Substitutions in a minibinder against peptide deformylase

The target was peptide deformylase from Planctomycetota.

Target sequence: MPVTPLPSEVDPAALRIVLYPHPVLREVAQPLDEVDDHVRGVADRMIELMHEARGVGLAAPQVGLPWRMFVINPTNEPGEDTVIINPQLSSPGSHTEPRDEGCLSLPGITAEVTRPTEITLSALDRDGNPFTLSSDDFPARVWQHEYDHLDGVLILDKMTRIDRMANKRAIAELEAGGA

Starting binder sequence: NPPPPPARLVVEYGTLVFQFLMAGDRLYVVVKDLETGNVDDFPVNTRGLNNEEILEKAVVEYEKISEKNGFDMSSEDAAELIGEAIARLREALQ

This is the structural model for those sequences.
């Protein structure tokens, strides 16, 4: 049995986006005890990968790390990358909406996912300082999508029957390639 | 880089809820009866077919699942509902 590497043993430059069905995508991520320069280096690498893949969010499990951290840039504007560490979600609004979502770890798959339109996020920033934000717009959806990754939840788990039908071949191809 | 989103439509008829999704060379249909909880589905290959040809195939598939699940809707009403859905979905994909 391989020994799980300590957080300080991670080389940020070696991180790559992992694809379903990589088992780390199904793990429940663990909180970070400290936010230090090593954690920041990993966050910066995740931001690079997010930009290269043209995503608006990326969670640590998607780069092979079972850490409760994700990075986002919902506006896709330079300088608006945000690091989110040890997040908690609260106060979901009662209104939900279906919207199409994709995932960088699920290439070729799109699914309509119903989520609350409003939610509150509490987390640590890249300097370890606590913050709280609320949104009733696209950022709320991004936060919930990335938060799901920290619990091993993928849009595969939330897609409706009709999307499962439509994505059946793409899912099968990913599963075959990962074997 | 991202593909265009698929065309979707939801239509109600009595206690039946039809979900349609048209993507690539396929039409996907899910029918749920809210009263019984019965749900079933079928795909239709649309490649190279006009709307009337797609409808013909879809009605054949609908009749199979309607008989199986006891959906309370005549084949004539189903053809009208599905035919209108196909037309709307194809327009949305343009």
């Amino acid at each position: 049995m391989p020994v799980t590497p300590l957080p300080s043993e991670v080389d940020p430059a070696a991180l790559r986006i992992v694809l379903y069905p990589h088992p780390v995508l199904r793990e429940v991520a663990q909180p970070l005890d400290e936010v230090d320069d090593h954690v920041r280096g990993v966050a910066d690498r995740m931001i690079e990968l997010m930009h290269e893949a043209r995503g608006v969010g990326l969670a640590a499990p998607q780069v092979g790390l079972p850490w409760r951290m994700f990075v986002i840039n919902p506006t896709n504007e330079p300088g608006e990358d945000t690091v989110i560490i040890n997040p908690q979600l609260s106060s979901p609004g009662s209104h939900t909406e279906p919207r199409d979502e994709g995932c960088l770890s699920l290439p070729g798959i799109t699914a309509e996912v119903t989520r609350p339109t409003e939610i509150t996020l509490s987390a640590l920033d890249r300097d370890g300082n606590p913050f709280t934000l609320s949104s009733d717009d696209f950022p709320a959806r991004v936060w919930q999508h990335e938060y799901d990754h920290l619990d091993g939840v993928l849009i595969l788990d939330k897609m409706t029957r009709i999307d499962r039908m439509a994505n059946k071949r793409a899912i099968a191809e990913l599963e075959a390639g990962g074997a | 880089n991202p593909p265009p989103p698929p065309a979707r439509l939801v239509v109600e008829y009595g206690t039946l809820v039809f979900q349609f999704l048209m993507a690539g060379d396929r039409l996907y249909v899910v029918v749920k009866d809210l009263e019984t909880g019965n749900v079933d589905d079928f795909p239709v290959n649309t490649r190279g077919l006009n709307n009337e040809e797609i409808l013909e195939k879809a009605v054949v598939e609908y009749e199979k699942i309607s008989e199986k699940n006891g959906f309370d809707m005549s084949s004539e009403d189903a053809a009208e509902l599905i035919g209108e859905a196909i037309a709307r979905l194809r327009e949305a994909l343009q």

All structures here were modelled, and every statement about binding is a prediction computed from them, not a measurement.

1. The V29W mutant was predicted to bind worse than the starting design. Binder V29, in strand 3, had only grazed target I162, and with tryptophan in its place the binder could not be positioned reliably. Neighbouring side chains in a strand point to opposite faces, and binder Y28 and V30 both faced the target, so the large indole may have crowded the binder's own interior. The starting design remained the incumbent.

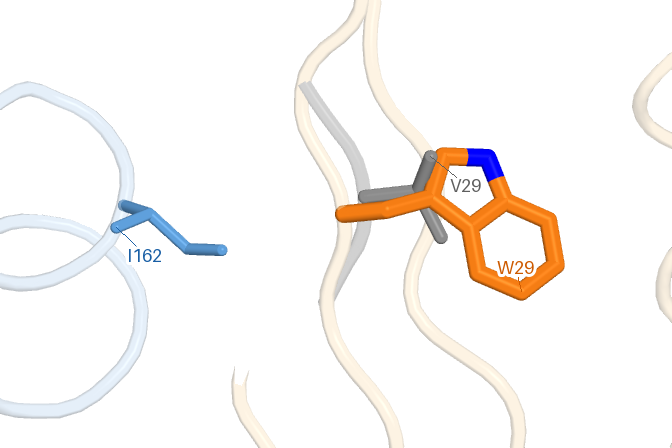
V29W beside target I162, with the old side chain in gray, the new one in orange and target residues in blue. In every panel, a dashed line is a polar contact in that particular model; some don't hold up in repeat predictions, and the text doesn't count them.

2. R8F reduced predicted binding. From strand 1, binder R8 had formed salt bridges with target D100, E112 and D163 while also resting against E112. The mutant had no dependable placement on the target. Phenylalanine offers neither a positive charge nor side-chain hydrogen-bond donors, so it probably left this cluster of carboxylates without a partner. The substitution was discarded.

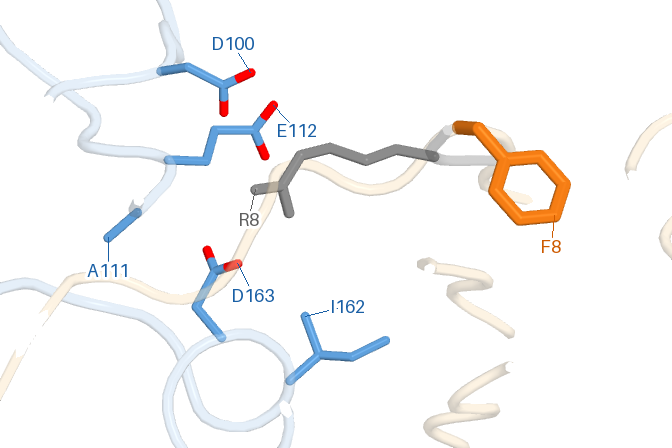
R8F superimposed on the earlier design's pose, with target D100, A111, E112, I162 and D163.

3. The double mutant R8K, Y28R scored below the incumbent. Binder R8 had engaged the target's acidic cluster, while Y28, in strand 3, had lain against the helical target residues I162, M165 and A166. The mutant's pose was too uncertain for new contacts to be assigned. Lysine keeps the charge but lacks the broad guanidinium group that lets arginine span several carboxylates, and arginine at 28 puts a charge where an aromatic ring had covered nonpolar side chains. Either substitution could have caused the loss, and neither was kept.

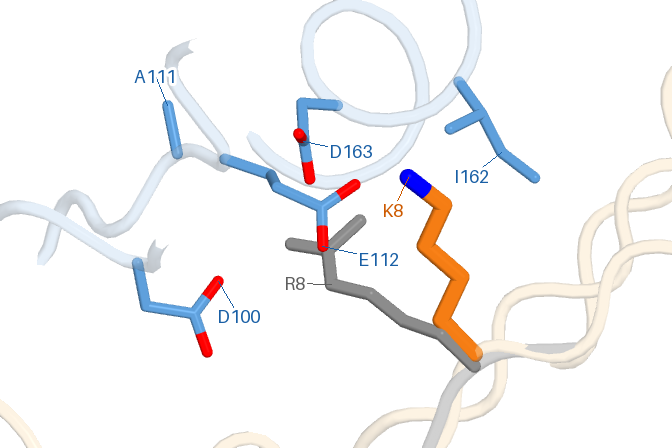
R8K overlaid on the earlier design's pose, among target D100, A111, E112, I162 and D163.

4. With P6R, predicted binding was greatly improved. Binder P6, in the loop before strand 1, had made only glancing contact with target D100, whereas R6 packed against target T110. The longer side chain probably extended the interface, and a positive charge may have suited the nearby acidic surface, although this model showed no salt bridge from R6. Removing proline may also have freed the backbone to adjust. This mutant became the incumbent.

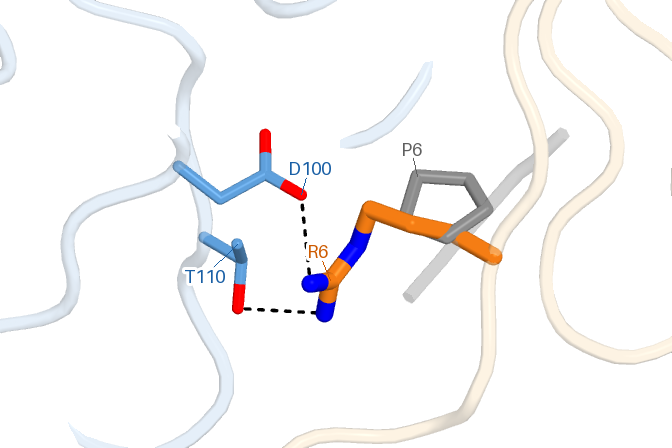
P6R with target D100 and T110.

5. V10T left predicted binding essentially unchanged. Neither valine nor threonine at this strand 1 position kept up any contact with the target. The two are similar in size and both are β-branched residues that suit strands, which probably explains why the added hydroxyl was tolerated. The incumbent retained V10.

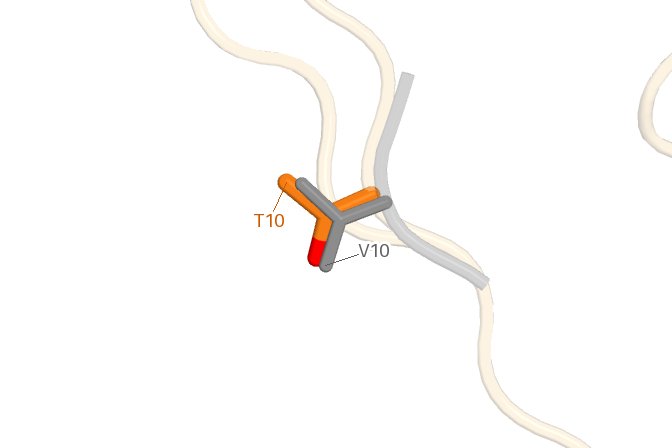
V10T, with no target residue near enough to be drawn.

6. Together, Y28R and V29F were predicted to destabilize the complex severely. In the incumbent, binder Y28 covered target I162, M165 and A166, and its strand 3 neighbour V29 just brushed I162 and M165. No trustworthy arrangement emerged for the mutant. Loss of the aromatic cover at 28 and crowding at 29 were both plausible causes, in keeping with mutants 3 and 1, but their shares could not be separated. Both substitutions were dropped.

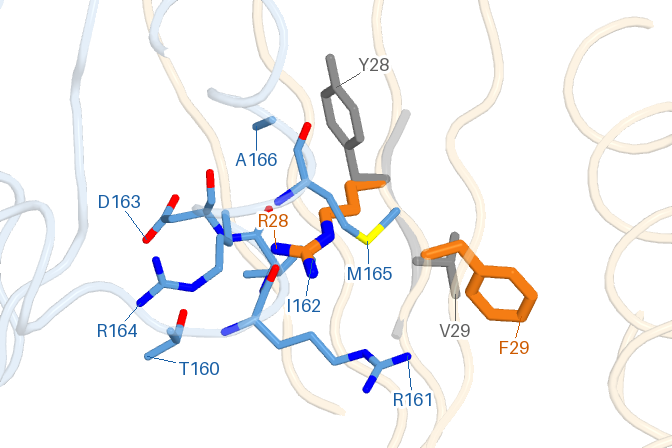
Y28R and V29F placed on the earlier design's pose, alongside the target segment from T160 to A166.

7. The R6N mutant was predicted to bind worse than the incumbent. The binder's loop residue gave up its packing against target T110 and made a hydrogen bond to target D100 instead. A hydrogen bond at a protein surface must compete with water, and this one apparently did not make up for the reach and charge of arginine. R6 stayed.

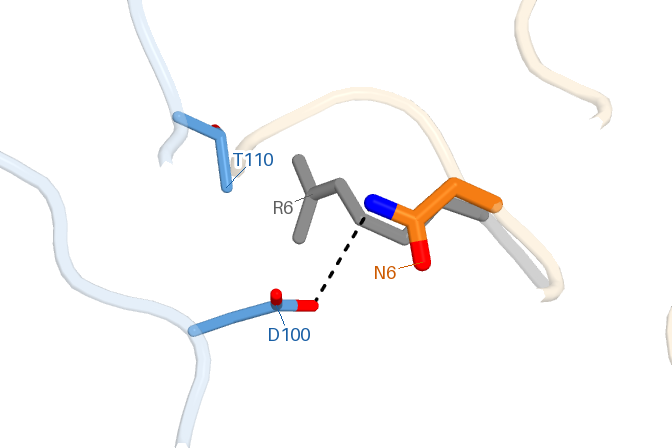
R6N with target D100 and T110.

8. P43A was predicted to stabilize the complex. Both proline and alanine at this strand 4 position lay at the very edge of contact with target M165, so the contacts did not explain the gain. Proline restricts the backbone and lacks an amide hydrogen, and its removal may have let the strand settle more favorably. The new incumbent carried P6R and P43A.

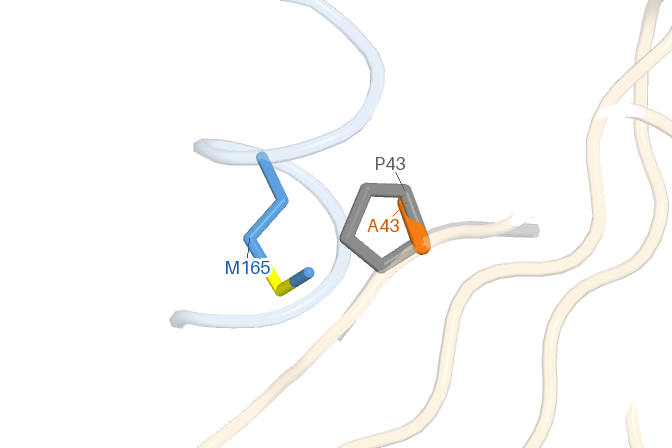
P43A beside target M165.

9. Combining R6Y with R8H sharply reduced predicted binding. In the incumbent's model, binder R6 rested on target T110 and now also formed a salt bridge with target D163, while binder R8 still paired with target D100, E112 and D163. The mutant could not be placed with confidence. Tyrosine is uncharged and histidine mostly so at neutral pH, so the pair probably removed the positive charge that complemented the acidic cluster. The incumbent kept both arginines.

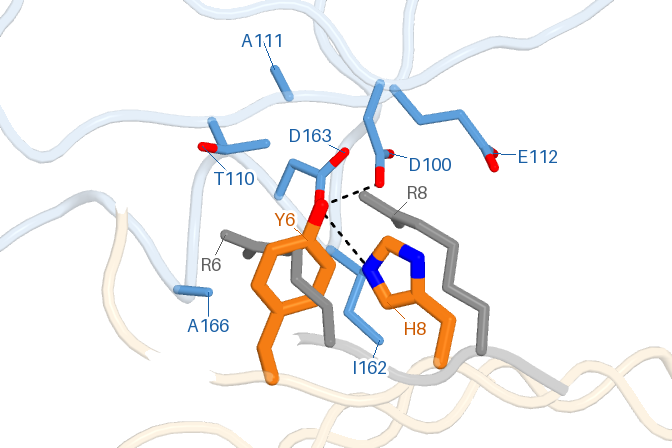
R6Y and R8H with nearby target residues, including D100, T110, E112 and D163.

10. The V30S mutant scored far below the incumbent. Binder V30, in strand 3, had packed against both R161 and I162 of the target, but serine reached only I162. Valine's methyl groups suit an isoleucine and the hydrocarbon stem of an arginine. The smaller serine probably loosened that fit and put a hydroxyl in largely nonpolar surroundings. V30 was retained.

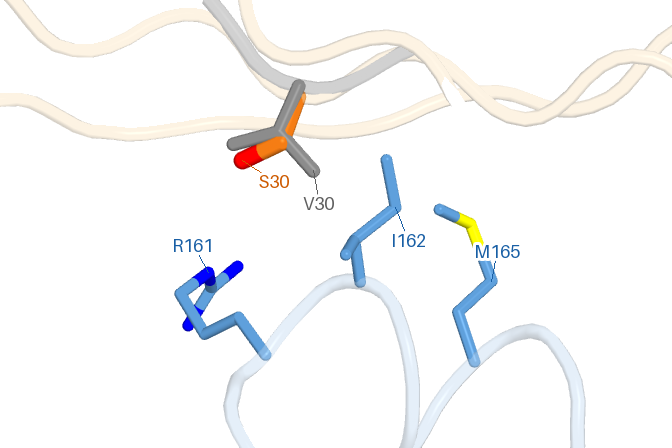
V30S with target R161, I162 and M165.

11. When K32E and V39E were made together, predicted binding stayed about the same. Binder position 32, in strand 3, had no persistent target contact with either side chain. In strand 4, V39 had leaned on target R161, and E39 preserved that packing while adding a salt bridge to it. The cost of stripping water from the charges may have offset the new attraction, or K32E may have cancelled a gain indirectly. The pair was not adopted.

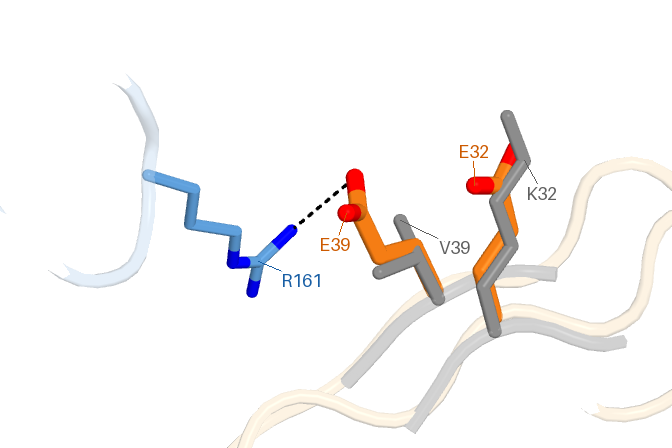
V39E and K32E, shown with target R161.

12. The double mutant Q19M, V39M was predicted to bind much worse. Binder position 19, in strand 2, only skimmed target I162 before and after, and M39 lay against target R161 as valine had. These contacts left the large loss unexplained. A flexible methionine may have supported strand 4 less well than valine without offering a charge in return, but Q19M could equally have been responsible. The incumbent stood.

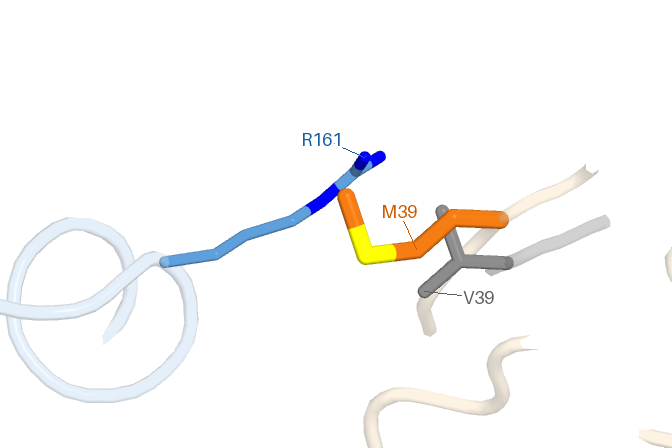
V39M beside target R161.

13. L21E greatly reduced predicted binding. Binder L21, in strand 2, had joined Y28 and V30 in surrounding target I162, and the glutamate mutant yielded no reliable pose. A carboxylate pressed against isoleucine would lose its hydration without gaining a countercharge, a likely reason for the result. The substitution was rejected.

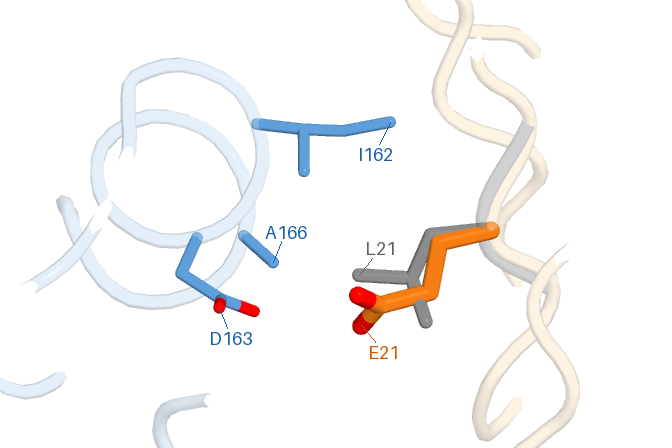
L21E superimposed on the earlier design's pose, with target I162, D163 and A166.

14. The mutant carrying A23V and V39E scored above the incumbent. Binder position 23, in strand 2, made no lasting target contact as alanine or valine. E39 again added a salt bridge to its packing on target R161, and binder D40, itself unaltered, gained a salt bridge to the same arginine. The acidic group on strand 4 may have held R161 more fully, and valine, which favors strands, may have steadied the sheet. Because V39E had brought no net gain alongside K32E, and neither substitution was tested alone, the credit belonged to the pair. Both entered the incumbent.

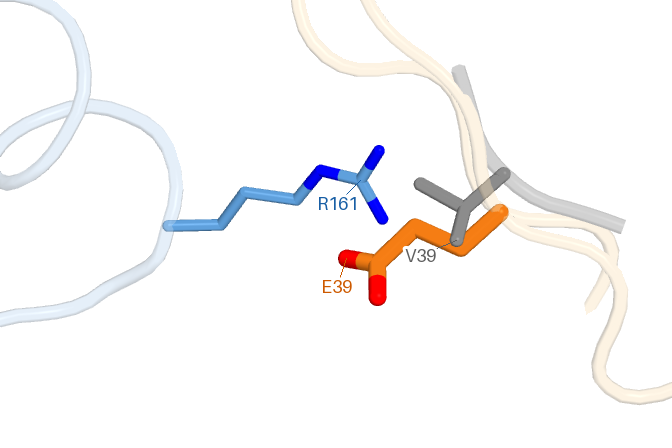
V39E beside target R161.

15. L21F was predicted to destabilize the complex strongly. Binder L21 had sat against target I162, whereas the phenylalanine mutant had no well-defined position on the target. The ring is hydrophobic, but it is larger, flatter and more rigid than leucine's side chain. Taken with L21E, the result suggested that this strand 2 site depended on shape as well as nonpolar character. L21 was kept.

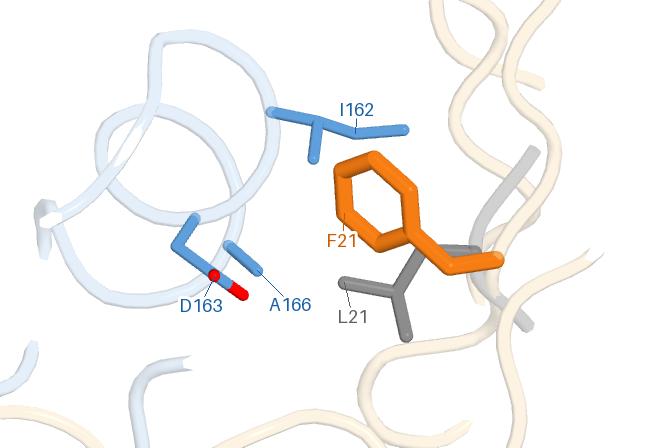
L21F overlaid on the earlier design's pose, with target I162, D163 and A166.

The best design overall was mutant 14, which carried P6R, A23V, V39E and P43A. It was predicted to bind far better than the starting design, and its interface was modelled with confidence.

Final binder sequence: NPPPPRARLVVEYGTLVFQFLMVGDRLYVVVKDLETGNEDDFAVNTRGLNNEEILEKAVVEYEKISEKNGFDMSSEDAAELIGEAIARLREALQ

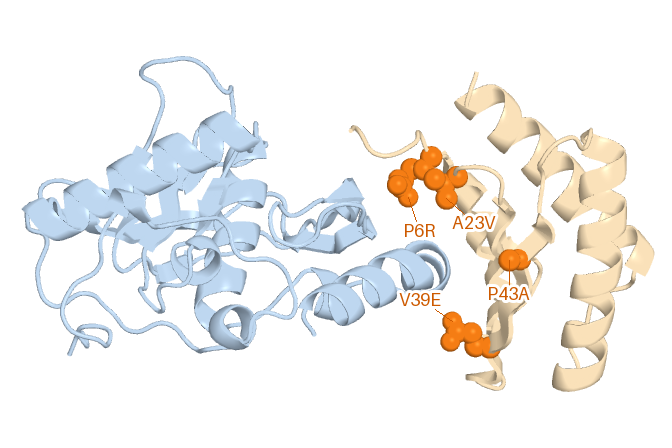
The whole final complex, with the target in pale blue, the binder in pale orange and the side chains that differ from the start as orange spheres.

The predictions favored a binder that matched three features of the target. The first was the acidic cluster of D100, E112 and D163, with T110 nearby. It was best met by arginine at binder position 8, bridging the carboxylates, and another at 6, reaching T110. Every mutant that replaced either arginine scored lower.

The second was the nonpolar helical surface of target I162, M165 and A166. Here the models favored leucine at binder position 21 and valine at 30, along with the aromatic Y28, although that residue was only ever replaced in double mutants.

The third was target R161, which in the best design lay against binder V30 and paired with the acidic run E39, D40 and D41. Alanine in place of proline at binder position 43 also helped, with hardly any target contact. Binder R26 remained near target R169, a possible repulsion that no mutant tested.

The predictions argued against removing positive charge at binder positions 6 and 8, placing an acid or an aromatic ring at 21, adding bulk at 29, or putting a small polar residue at 30. A new hydrogen bond or salt bridge did not by itself guarantee better predicted binding.